A binder that docks along the edge of a β-sheet has a twofold chemical problem to solve. It must replace the water around exposed backbone groups with hydrogen bonds of its own, and its side chains must suit the mixture of greasy and charged groups on either side. The target here, a PLD phosphodiesterase domain-containing protein from the Microgenomates group, presented such a site.

Target sequence: MYKSDLFDEKTFYKAFLADLGASQTEVIIESPFVTSKRMKTLWPSLRGLIQRGVKAYIVTRDPQDHTERYEEQSEAEIQALEATGIQVWLCRGNHHRKLAIIDREILWEGSLNILSQMKSREIMRRLEGGGFAEDLFHFLRYKKYL

The starting design was a 91-residue minibinder: GDAALDRAREESRRSLLEYLRAERPDIKVELFEDDGRHFVAVSFRNRDGNRIRYVSEFTGRPGKFRLQPSSDEELPLDELKERLAELVRKR

Here is the predicted structure of the unmutated complex.
Amino acid sequence: MYKSDLFDEKTFYKAFLADLGASQTEVIIESPFVTSKRMKTLWPSLRGLIQRGVKAYIVTRDPQDHTERYEEQSEAEIQALEATGIQVWLCRGNHHRKLAIIDREILWEGSLNILSQMKSREIMRRLEGGGFAEDLFHFLRYKKYL
Amino acid sequence: GDAALDRAREESRRSLLEYLRAERPDIKVELFEDDGRHFVAVSFRNRDGNRIRYVSEFTGRPGKFRLQPSSDEELPLDELKERLAELVRKR
Repeated sequence: MYKSDLFDEKTFYKAFLADLGASQTEVIIESPFVTSKRMKTLWPSLRGLIQRGVKAYIVTRDPQDHTERYEEQSEAEIQALEATGIQVWLCRGNHHRKLAIIDREILWEGSLNILSQMKSREIMRRLEGGGFAEDLFHFLRYKKYL
Repeated sequence: GDAALDRAREESRRSLLEYLRAERPDIKVELFEDDGRHFVAVSFRNRDGNRIRYVSEFTGRPGKFRLQPSSDEELPLDELKERLAELVRKR
């Protein structure tokens, strides 16, 4: 059994933050960019993960690889994430996936840059159960980040 | 801050660098501060060119660290070295 629901840029974050608040063991977020303005709205939930002992990992593009206009902001936000207790992996190249795996039971995937989106029109799908989160975890070899 | 604490943190950085360069000669060990908290970051690039960083917090007790994301446990420097060496070897 599984549940599949669709969200857009107007409905994603409320549902995503609720999922973060309900998480118990492990959260993995993949977003190509990290910006200060979006992170301001995520920080309470992310600090809550760490306070509850939830392991949190972020996979994002390396800002030092001459890639994007947000380079200096991204380095500061990455350091702040690390200071909070989140493990960050900085990927070289065209790292562009947008997804989150929560307790290996909930999978968020779609077009939305989770850690940087502000105004763009987006679609995100939430899959709960059915083995989808676990399948993607293994397909992307996320165990290498643990 | 306190100059003695600054010296102690630099000594830890250097000790980590000397220990870990046996695993990876390109290891970088850097201190940073965030909102009054002090950290040491161990970083290197793997075969694919990805930058891997392992960050530990100076917990405020002399010679004690919290390796992230395992934030509940304080480690003495010698134990931190062994855990970081294992992580570095793994990559």

All structures and effects on binding were computed with a model, and none was measured. At the start, the binder's third strand ran along target residues Gln87 to Cys91, while its first two strands rested against the target helix bearing Gln79, Glu82 and Ala83. Each variant carried swaps in the binder and was compared with the reference, the best design up to that point.

Phe32Ala with Asn50Asp was predicted to diminish binding. Phe32, on the binder's first strand, had leaned against target Gln79, and alanine made no lasting contact in its place. On the third strand, Asp50 kept asparagine's packing against target Cys91 and its hydrogen bond to the backbone of target Arg92. The missing ring was the more visible loss, although the added charge may also have mattered.

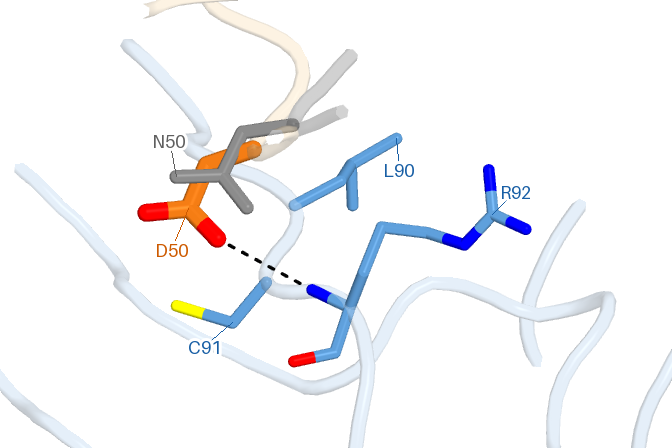
Asn50Asp is shown with the old side chain in gray, the new one in orange, and target Leu90, Cys91 and Arg92 in blue. Dashes in these pictures mark polar contacts in a single prediction; the description keeps to bonds found in a majority of the models.

Arg51His with Tyr54His gave a poorer predicted binder. From the third strand, Arg51 had formed salt bridges with target Asp62 and Glu75 and lain against target Leu90. Histidine, shorter and mostly uncharged, retained only the main-chain hydrogen bond to Leu90. Binder position 54 merely grazed target Gln87 before and after, so the losses at 51 seemed the likelier cause.

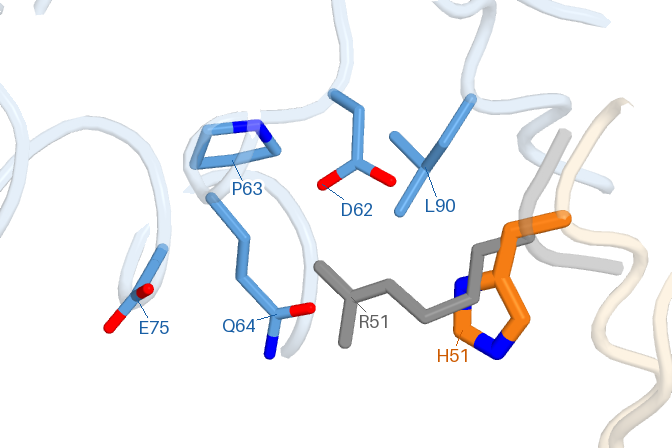
Arg51His is shown among target Asp62, Gln64, Glu75 and Leu90.

Phe32Val with Arg91Gln was predicted to be severely damaging. Besides shrinking the side chain next to target Gln79, this changed the binder's C-terminal residue, which had rested on target Trp89 and hydrogen-bonded to the backbone of target Lys144. The variant could not be placed reliably on the target, leaving no new contacts to interpret.

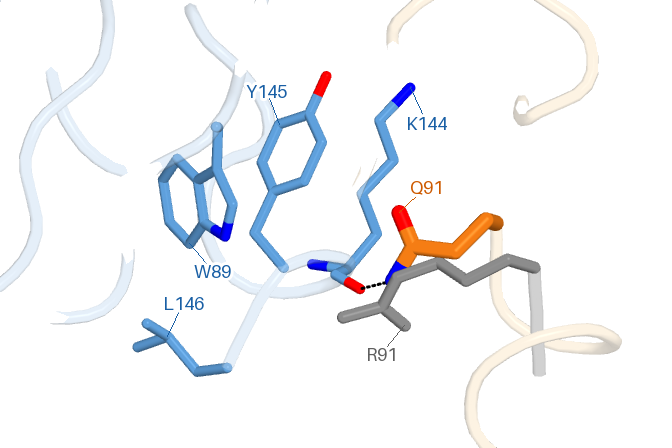
Arg91Gln appears beside target Trp89, Lys144, Tyr145 and Leu146.

Tyr54Asn with Gln68Ser was predicted to boost binding. Asn54 gave up tyrosine's faint touch on target Gln87, and Ser68, in a binder loop, only brushed target Gly85, where glutamine had packed. The neighbouring binder Pro69 now settled onto target Ala83 and Gly85, while binder Arg91 loosened its hold. A smaller side chain may have let the loop seat more closely, but neither swap could be credited alone. This variant became the reference.

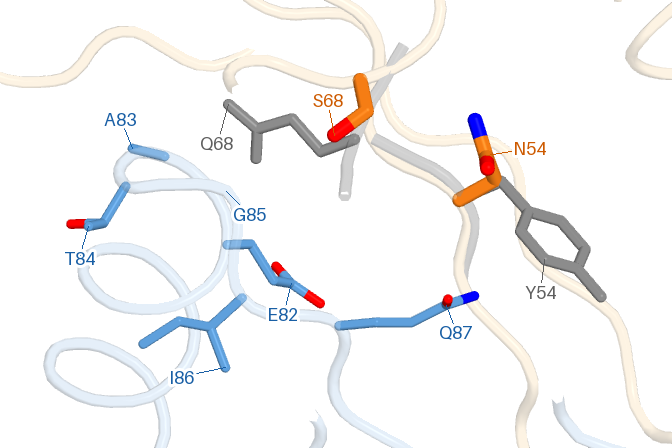
Gln68Ser and Tyr54Asn are shown along target residues Glu82 to Gln87.

The variant carrying Phe32Tyr and Asp48Pro was expected to be a much weaker binder. Tyr32 still met target Gln79, the loop residue at binder position 48 lost only a glancing contact with target Lys144, and binder Pro69 slipped off target Gly85. These small changes did not explain so large a drop. Proline may have strained the loop, or the added hydroxyl may have been poorly accommodated.

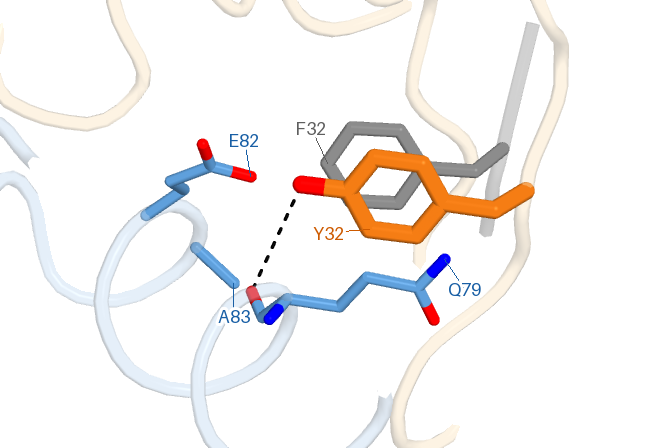
Phe32Tyr is shown with target Gln79, Glu82 and Ala83.

Arg37Lys with Arg91Gln was predicted to be tolerated, leaving binding about level and the reference unchanged. On the second strand, Lys37 lost arginine's hydrogen bond to the backbone of target Ala83. Meanwhile Gln91 lay against target Trp89, which Arg91 had only skimmed in this reference. Either both changes were minor or they offset each other. The result also suggested that valine had been the trouble when Phe32Val accompanied Arg91Gln, though the background differed.

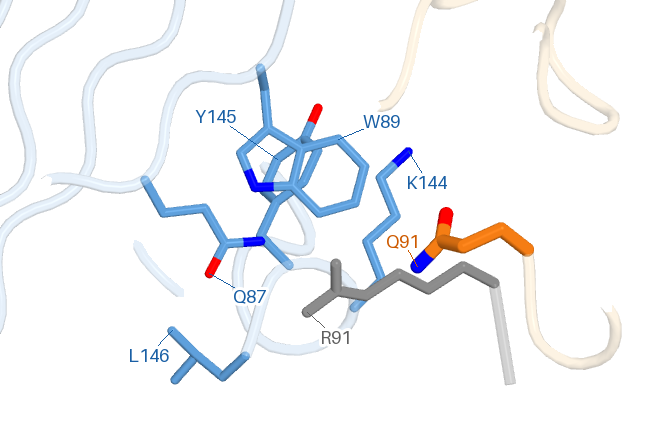
Arg91Gln is shown near target Gln87, Trp89 and Lys144 to Leu146.

Asn50Met with Arg51Phe was predicted to be damaging. Met50 spread across target Trp89 and Cys91 but lost the hydrogen bond to the backbone of target Arg92. Phe51 preserved packing and backbone pairing with target Leu90 while surrendering the salt bridges to target Asp62 and Glu75, and binder Arg45 also parted from Asp62. The added nonpolar surface apparently did not repay the polar losses in this combination.

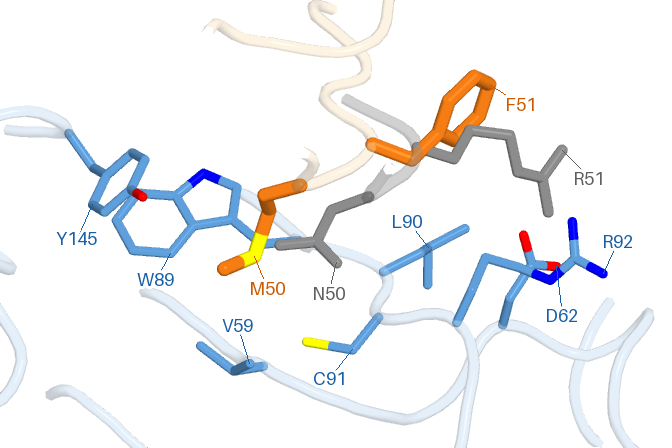
Arg51Phe and Asn50Met appear with target Asp62 and Trp89 to Arg92.

Arg37Phe with Arg91Gly produced a far poorer predicted binder. No trustworthy docked arrangement emerged. Phenylalanine could not donate Arg37's hydrogen bond to target Ala83, but the tolerated lysine had lacked that bond too. The bulk of the ring, or the removal of the side chain at the binder's C-terminus, was therefore a more plausible cause.

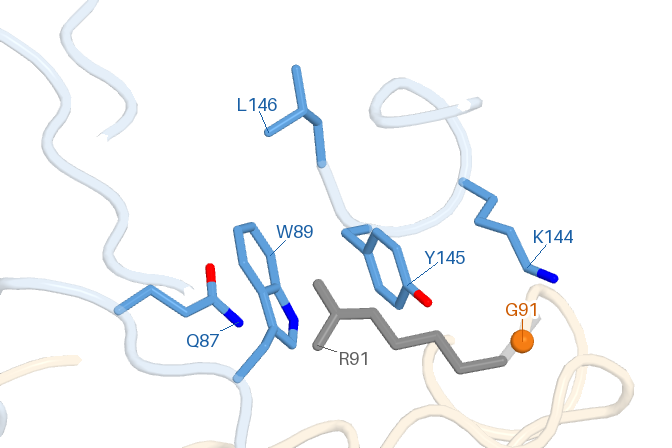
Arg91Gly, superimposed on the reference pose, is shown with target Trp89, Lys144 and Tyr145.

Asn54Tyr with Arg91Phe was predicted to be advantageous. The restored Tyr54 now packed against target Gln87, and Phe91 replaced arginine's fleeting contacts with packing on target Lys144 and Tyr145. A phenyl ring suits both a lysine's hydrocarbon stem and another aromatic ring. Binder Arg53 also regained a backbone hydrogen bond to Gln87, and binder Lys90 gained one to the backbone of target Leu146. Either swap could have contributed, and both passed into the new reference, alongside Ser68.

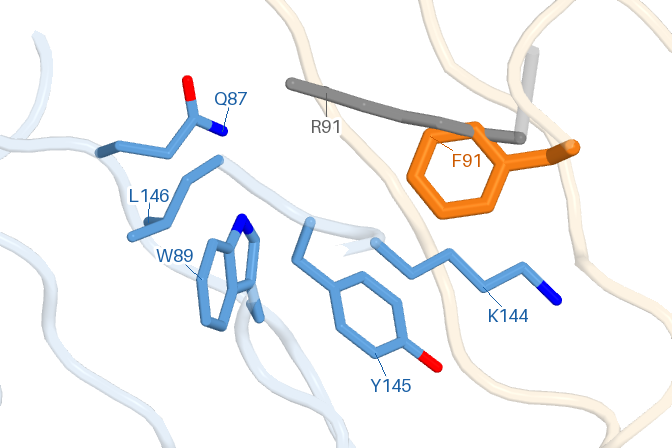
Arg91Phe is shown beside target Trp89, Lys144, Tyr145 and Leu146.

Phe32Leu with Arg51Asn was predicted to diminish binding sharply. In the reference, Phe32 covered target Gln79, while Arg51 engaged target Asp62, Gln64 and Leu90. The variant's position on the target was too uncertain to assign contacts. Shortening both side chains may have loosened separate parts of the interface at once.

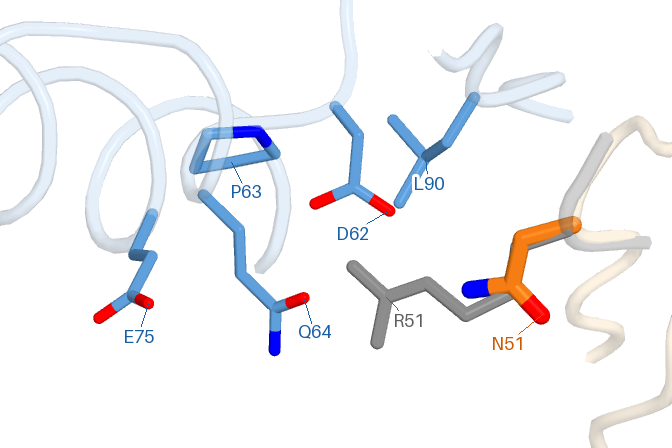
Arg51Asn appears among target Asp62, Gln64, Glu75 and Leu90.

Combining Phe32Gly with Asn50Asp was expected to yield a far weaker binder. Gly32 left target Gln79 uncovered, and binder Pro69 shifted from target Ala83 and Gly85 to target Lys55. Asp50 kept asparagine's contacts and added packing on target Trp89. Glycine, which has no side chain and favors strands poorly, was the readier suspect, although aspartate had now appeared in two losing variants.

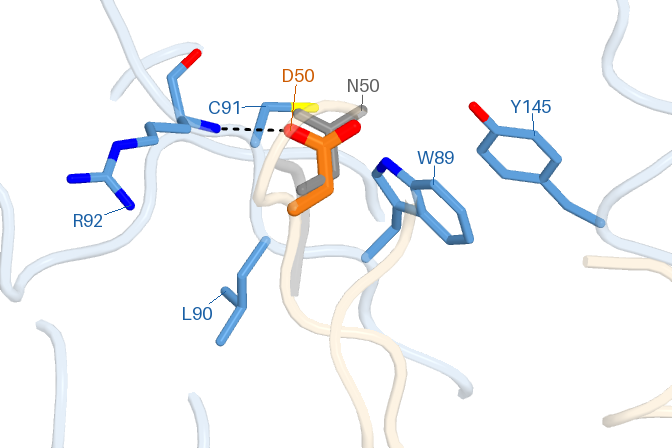
Asn50Asp is shown with target Trp89, Cys91, Arg92 and Tyr145.

Ser70Leu with Phe91Gln made a poorer predicted binder. Leu70, in a binder loop, packed against target Ile50 and Gly85, which serine had scarcely reached. Gln91 moved to target Trp89, abandoning the ring's contacts with target Lys144 and Tyr145, and binder Ile52 also lost Tyr145. This was consistent with a useful role for Phe91, though a cost from leucine could not be excluded.

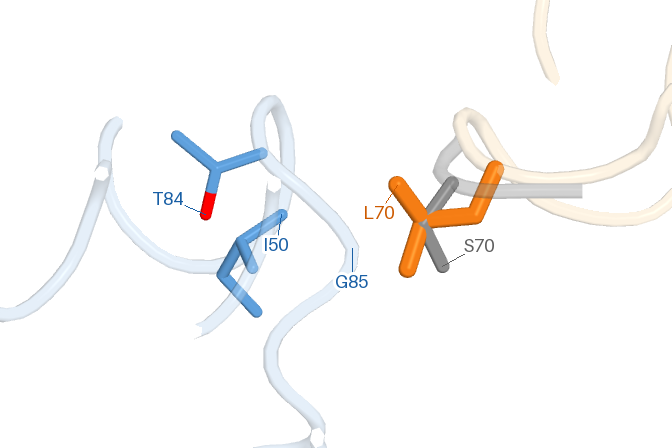
Ser70Leu is shown beside target Ile50, Thr84 and Gly85.

Arg47Lys with Arg53Pro was predicted to diminish binding. Neither residue at binder loop position 47 held on to the target. Arg53, however, had formed a salt bridge with target Glu82 and a backbone hydrogen bond with target Gln87, whereas proline merely rested against Glu82. Lacking both a charge and an amide hydrogen, proline was probably ill suited to this pairing strand.

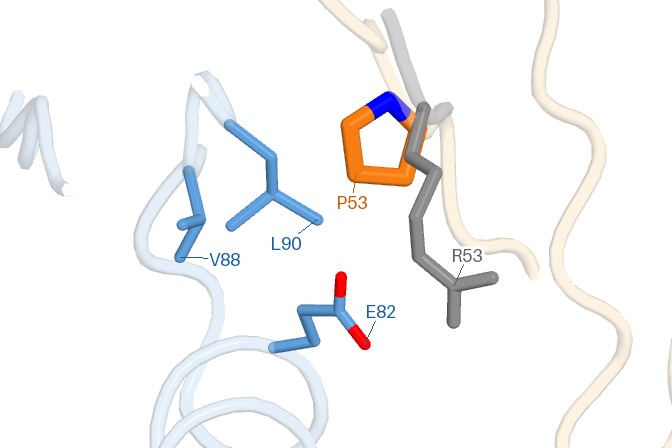
Arg53Pro appears with target Glu82, Val88 and Leu90.

Arg37Tyr with Val55Tyr was predicted to be highly damaging. Both original residues had faced the target helix, Arg37 at Ala83 and the compact Val55 at Glu82. No dependable complex was obtained, so crowding of that helix by the large rings remained only an inference.

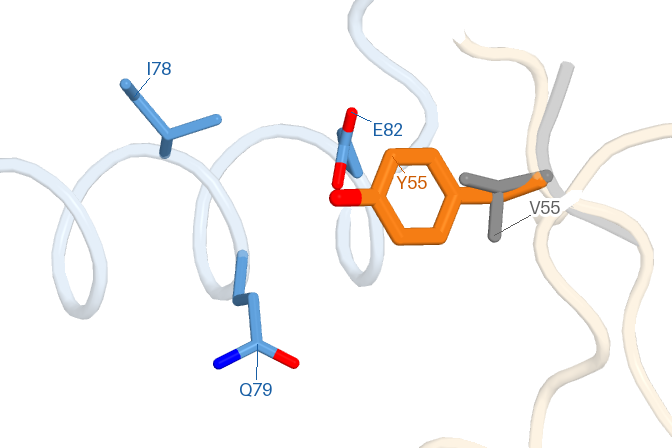
Val55Tyr, overlaid on the reference pose, is shown with target Ile78, Gln79 and Glu82.

The variant with Ser70Asn and Lys90Trp was a much poorer predicted binder. Asn70 gained packing on target Ile50 and a hydrogen bond to the backbone of target Thr84. In the binder's second helix, however, Trp90 lost lysine's hydrogen bond to target Leu146 and hardly reached target Lys144, while binder Ile52 separated from target Tyr145. Disruption around the target's C-terminus seemingly outweighed the gains in the loop.

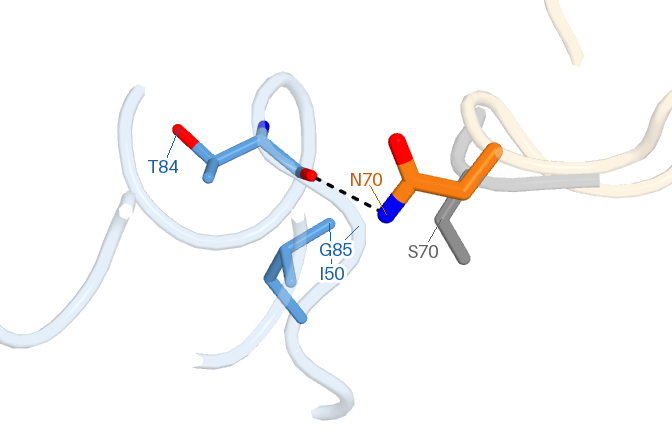
Ser70Asn is shown near target Ile50, Thr84 and Gly85.

Arg45Lys with Ser68Phe was predicted to diminish binding greatly. Arg45, on the second strand, had formed salt bridges with target Asp62 and Asp65, and lysine sustained neither despite its matching charge. Phe68 packed on target Gly85, but binder Pro69 left target Ala83 and Gly85 for target Tyr57. The lost reach of arginine and the displaced loop were both credible causes.

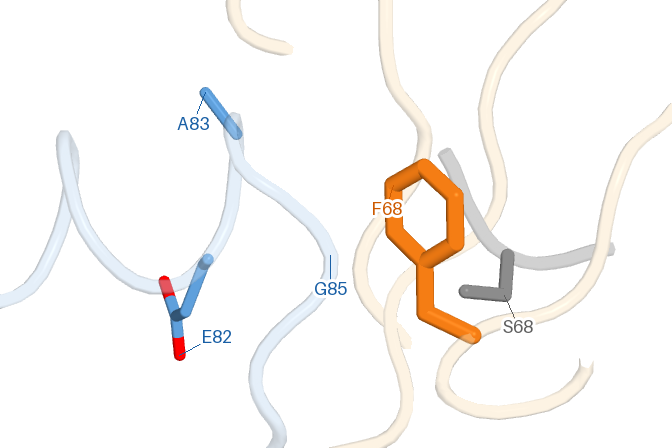
Ser68Phe appears beside target Glu82, Ala83 and Gly85.

Arg51Glu with Lys90Gln was expected to give a much weaker binder. Its docking could not be established with confidence. Judging from the reference, Glu51 would have brought a negative charge toward target Asp62 and Glu75, while Gln90 replaced the charged group that had bonded to the backbone of target Leu146.

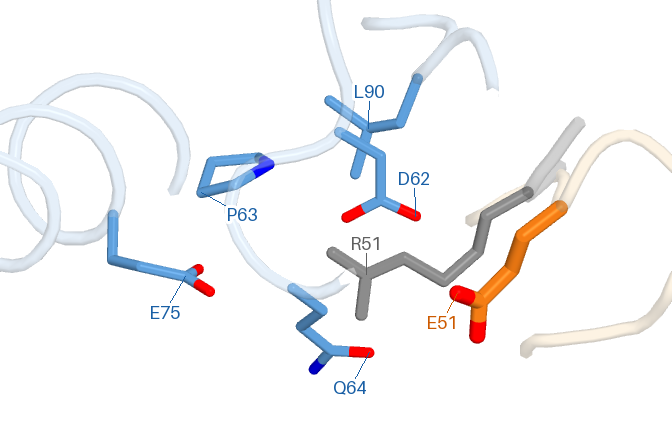
Arg51Glu, placed on the reference pose, is shown among target Asp62, Gln64, Glu75 and Leu90.

Asp34Asn with Ser70Glu was predicted to be tolerated, with no clear change in binding. On the first strand, Asn34 sat against target Ala83 as aspartate had, and Glu70 added packing on target Ile50 and Gly85. Once again, extra contact from binder position 70 came without a net gain, and the reference was retained.

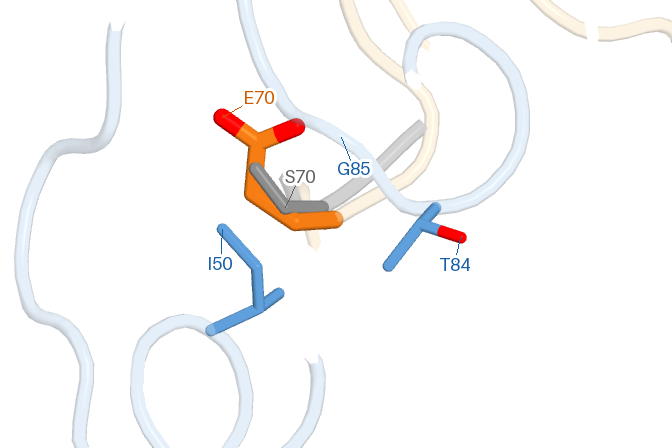
Ser70Glu is shown with target Ile50, Thr84 and Gly85.

Asp34Val with Arg51Ile was predicted to boost binding. Val34 kept the contact with target Ala83 and extended it to target Gln79. Ile51 relinquished arginine's interactions with target Asp62 and Gln64 but preserved packing and backbone pairing with target Leu90, which binder Arg53 now also touched. Both new residues are β-branched and nonpolar, so they may have steadied their strands while fitting nearby hydrocarbon surface. Their contributions were not separated, but a salt bridge from position 51 was evidently dispensable in this setting. Both swaps were kept.

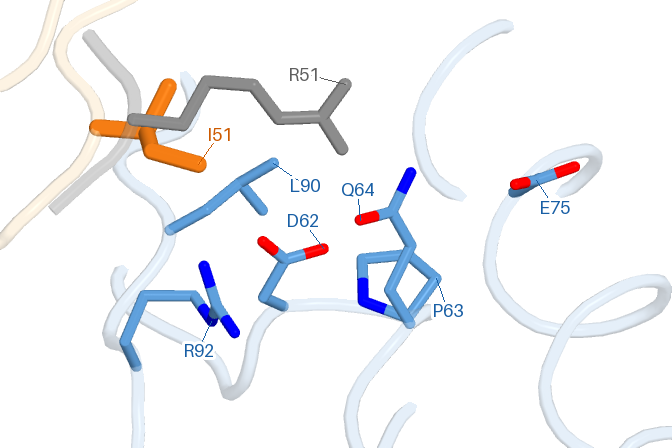
Arg51Ile appears with target Asp62, Gln64, Glu75, Leu90 and Arg92.

That variant was the best of the series and a far better predicted binder than the start, with a confidently modelled interface. It differed from the starting design by Asp34Val, Arg51Ile, Gln68Ser and Arg91Phe.

Final sequence: GDAALDRAREESRRSLLEYLRAERPDIKVELFEVDGRHFVAVSFRNRDGNIIRYVSEFTGRPGKFRLSPSSDEELPLDELKERLAELVRKF

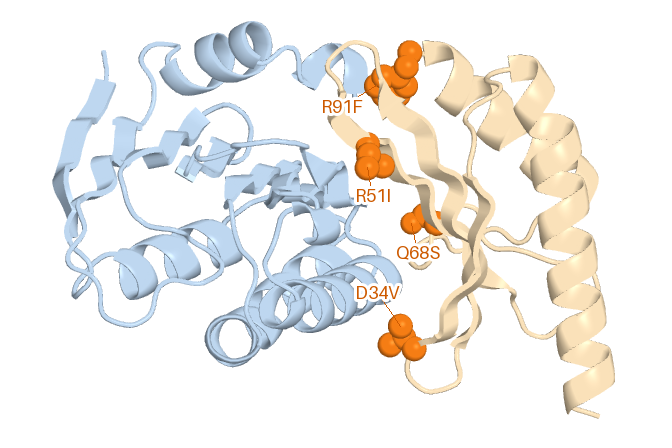
The whole final complex is shown with the target in pale blue, the binder in pale orange, and side chains that differ from the start as orange spheres.

Because the swaps came in pairs, the preferences at single positions remained inferences. Above all, the predictions favored an unbroken binder strand paired with the target's Gln87 to Cys91 edge. Along it, binder Asn50 met target Cys91, Ile51 met target Leu90, Ile52 covered target Trp89 and Tyr145, and Tyr54 lay on target Gln87. A positive Arg53 and a compact Val55 on the same strand addressed target Glu82. At binder position 51, isoleucine or arginine appeared in the favored designs, whereas histidine, phenylalanine, asparagine and glutamate appeared only in losing ones.

Against the target helix, the predictions favored phenylalanine at binder position 32, a small nonpolar residue at 34 and a flexible basic one at 37, with the unvaried Phe39 on target Ala83. A small residue at binder position 68 went with Pro69 seated on target Ala83 and Gly85. At the target's C-terminus, the favored binder residues were a hydrogen-bonding Lys90 and an aromatic Phe91. The changes to avoid in the binder, on these predictions, were replacing Phe32, Arg45 or Lys90, introducing proline at 48 or 53, placing bulky rings at 37, 55 or 68, and pointing a negative charge at target Asp62 and Glu75.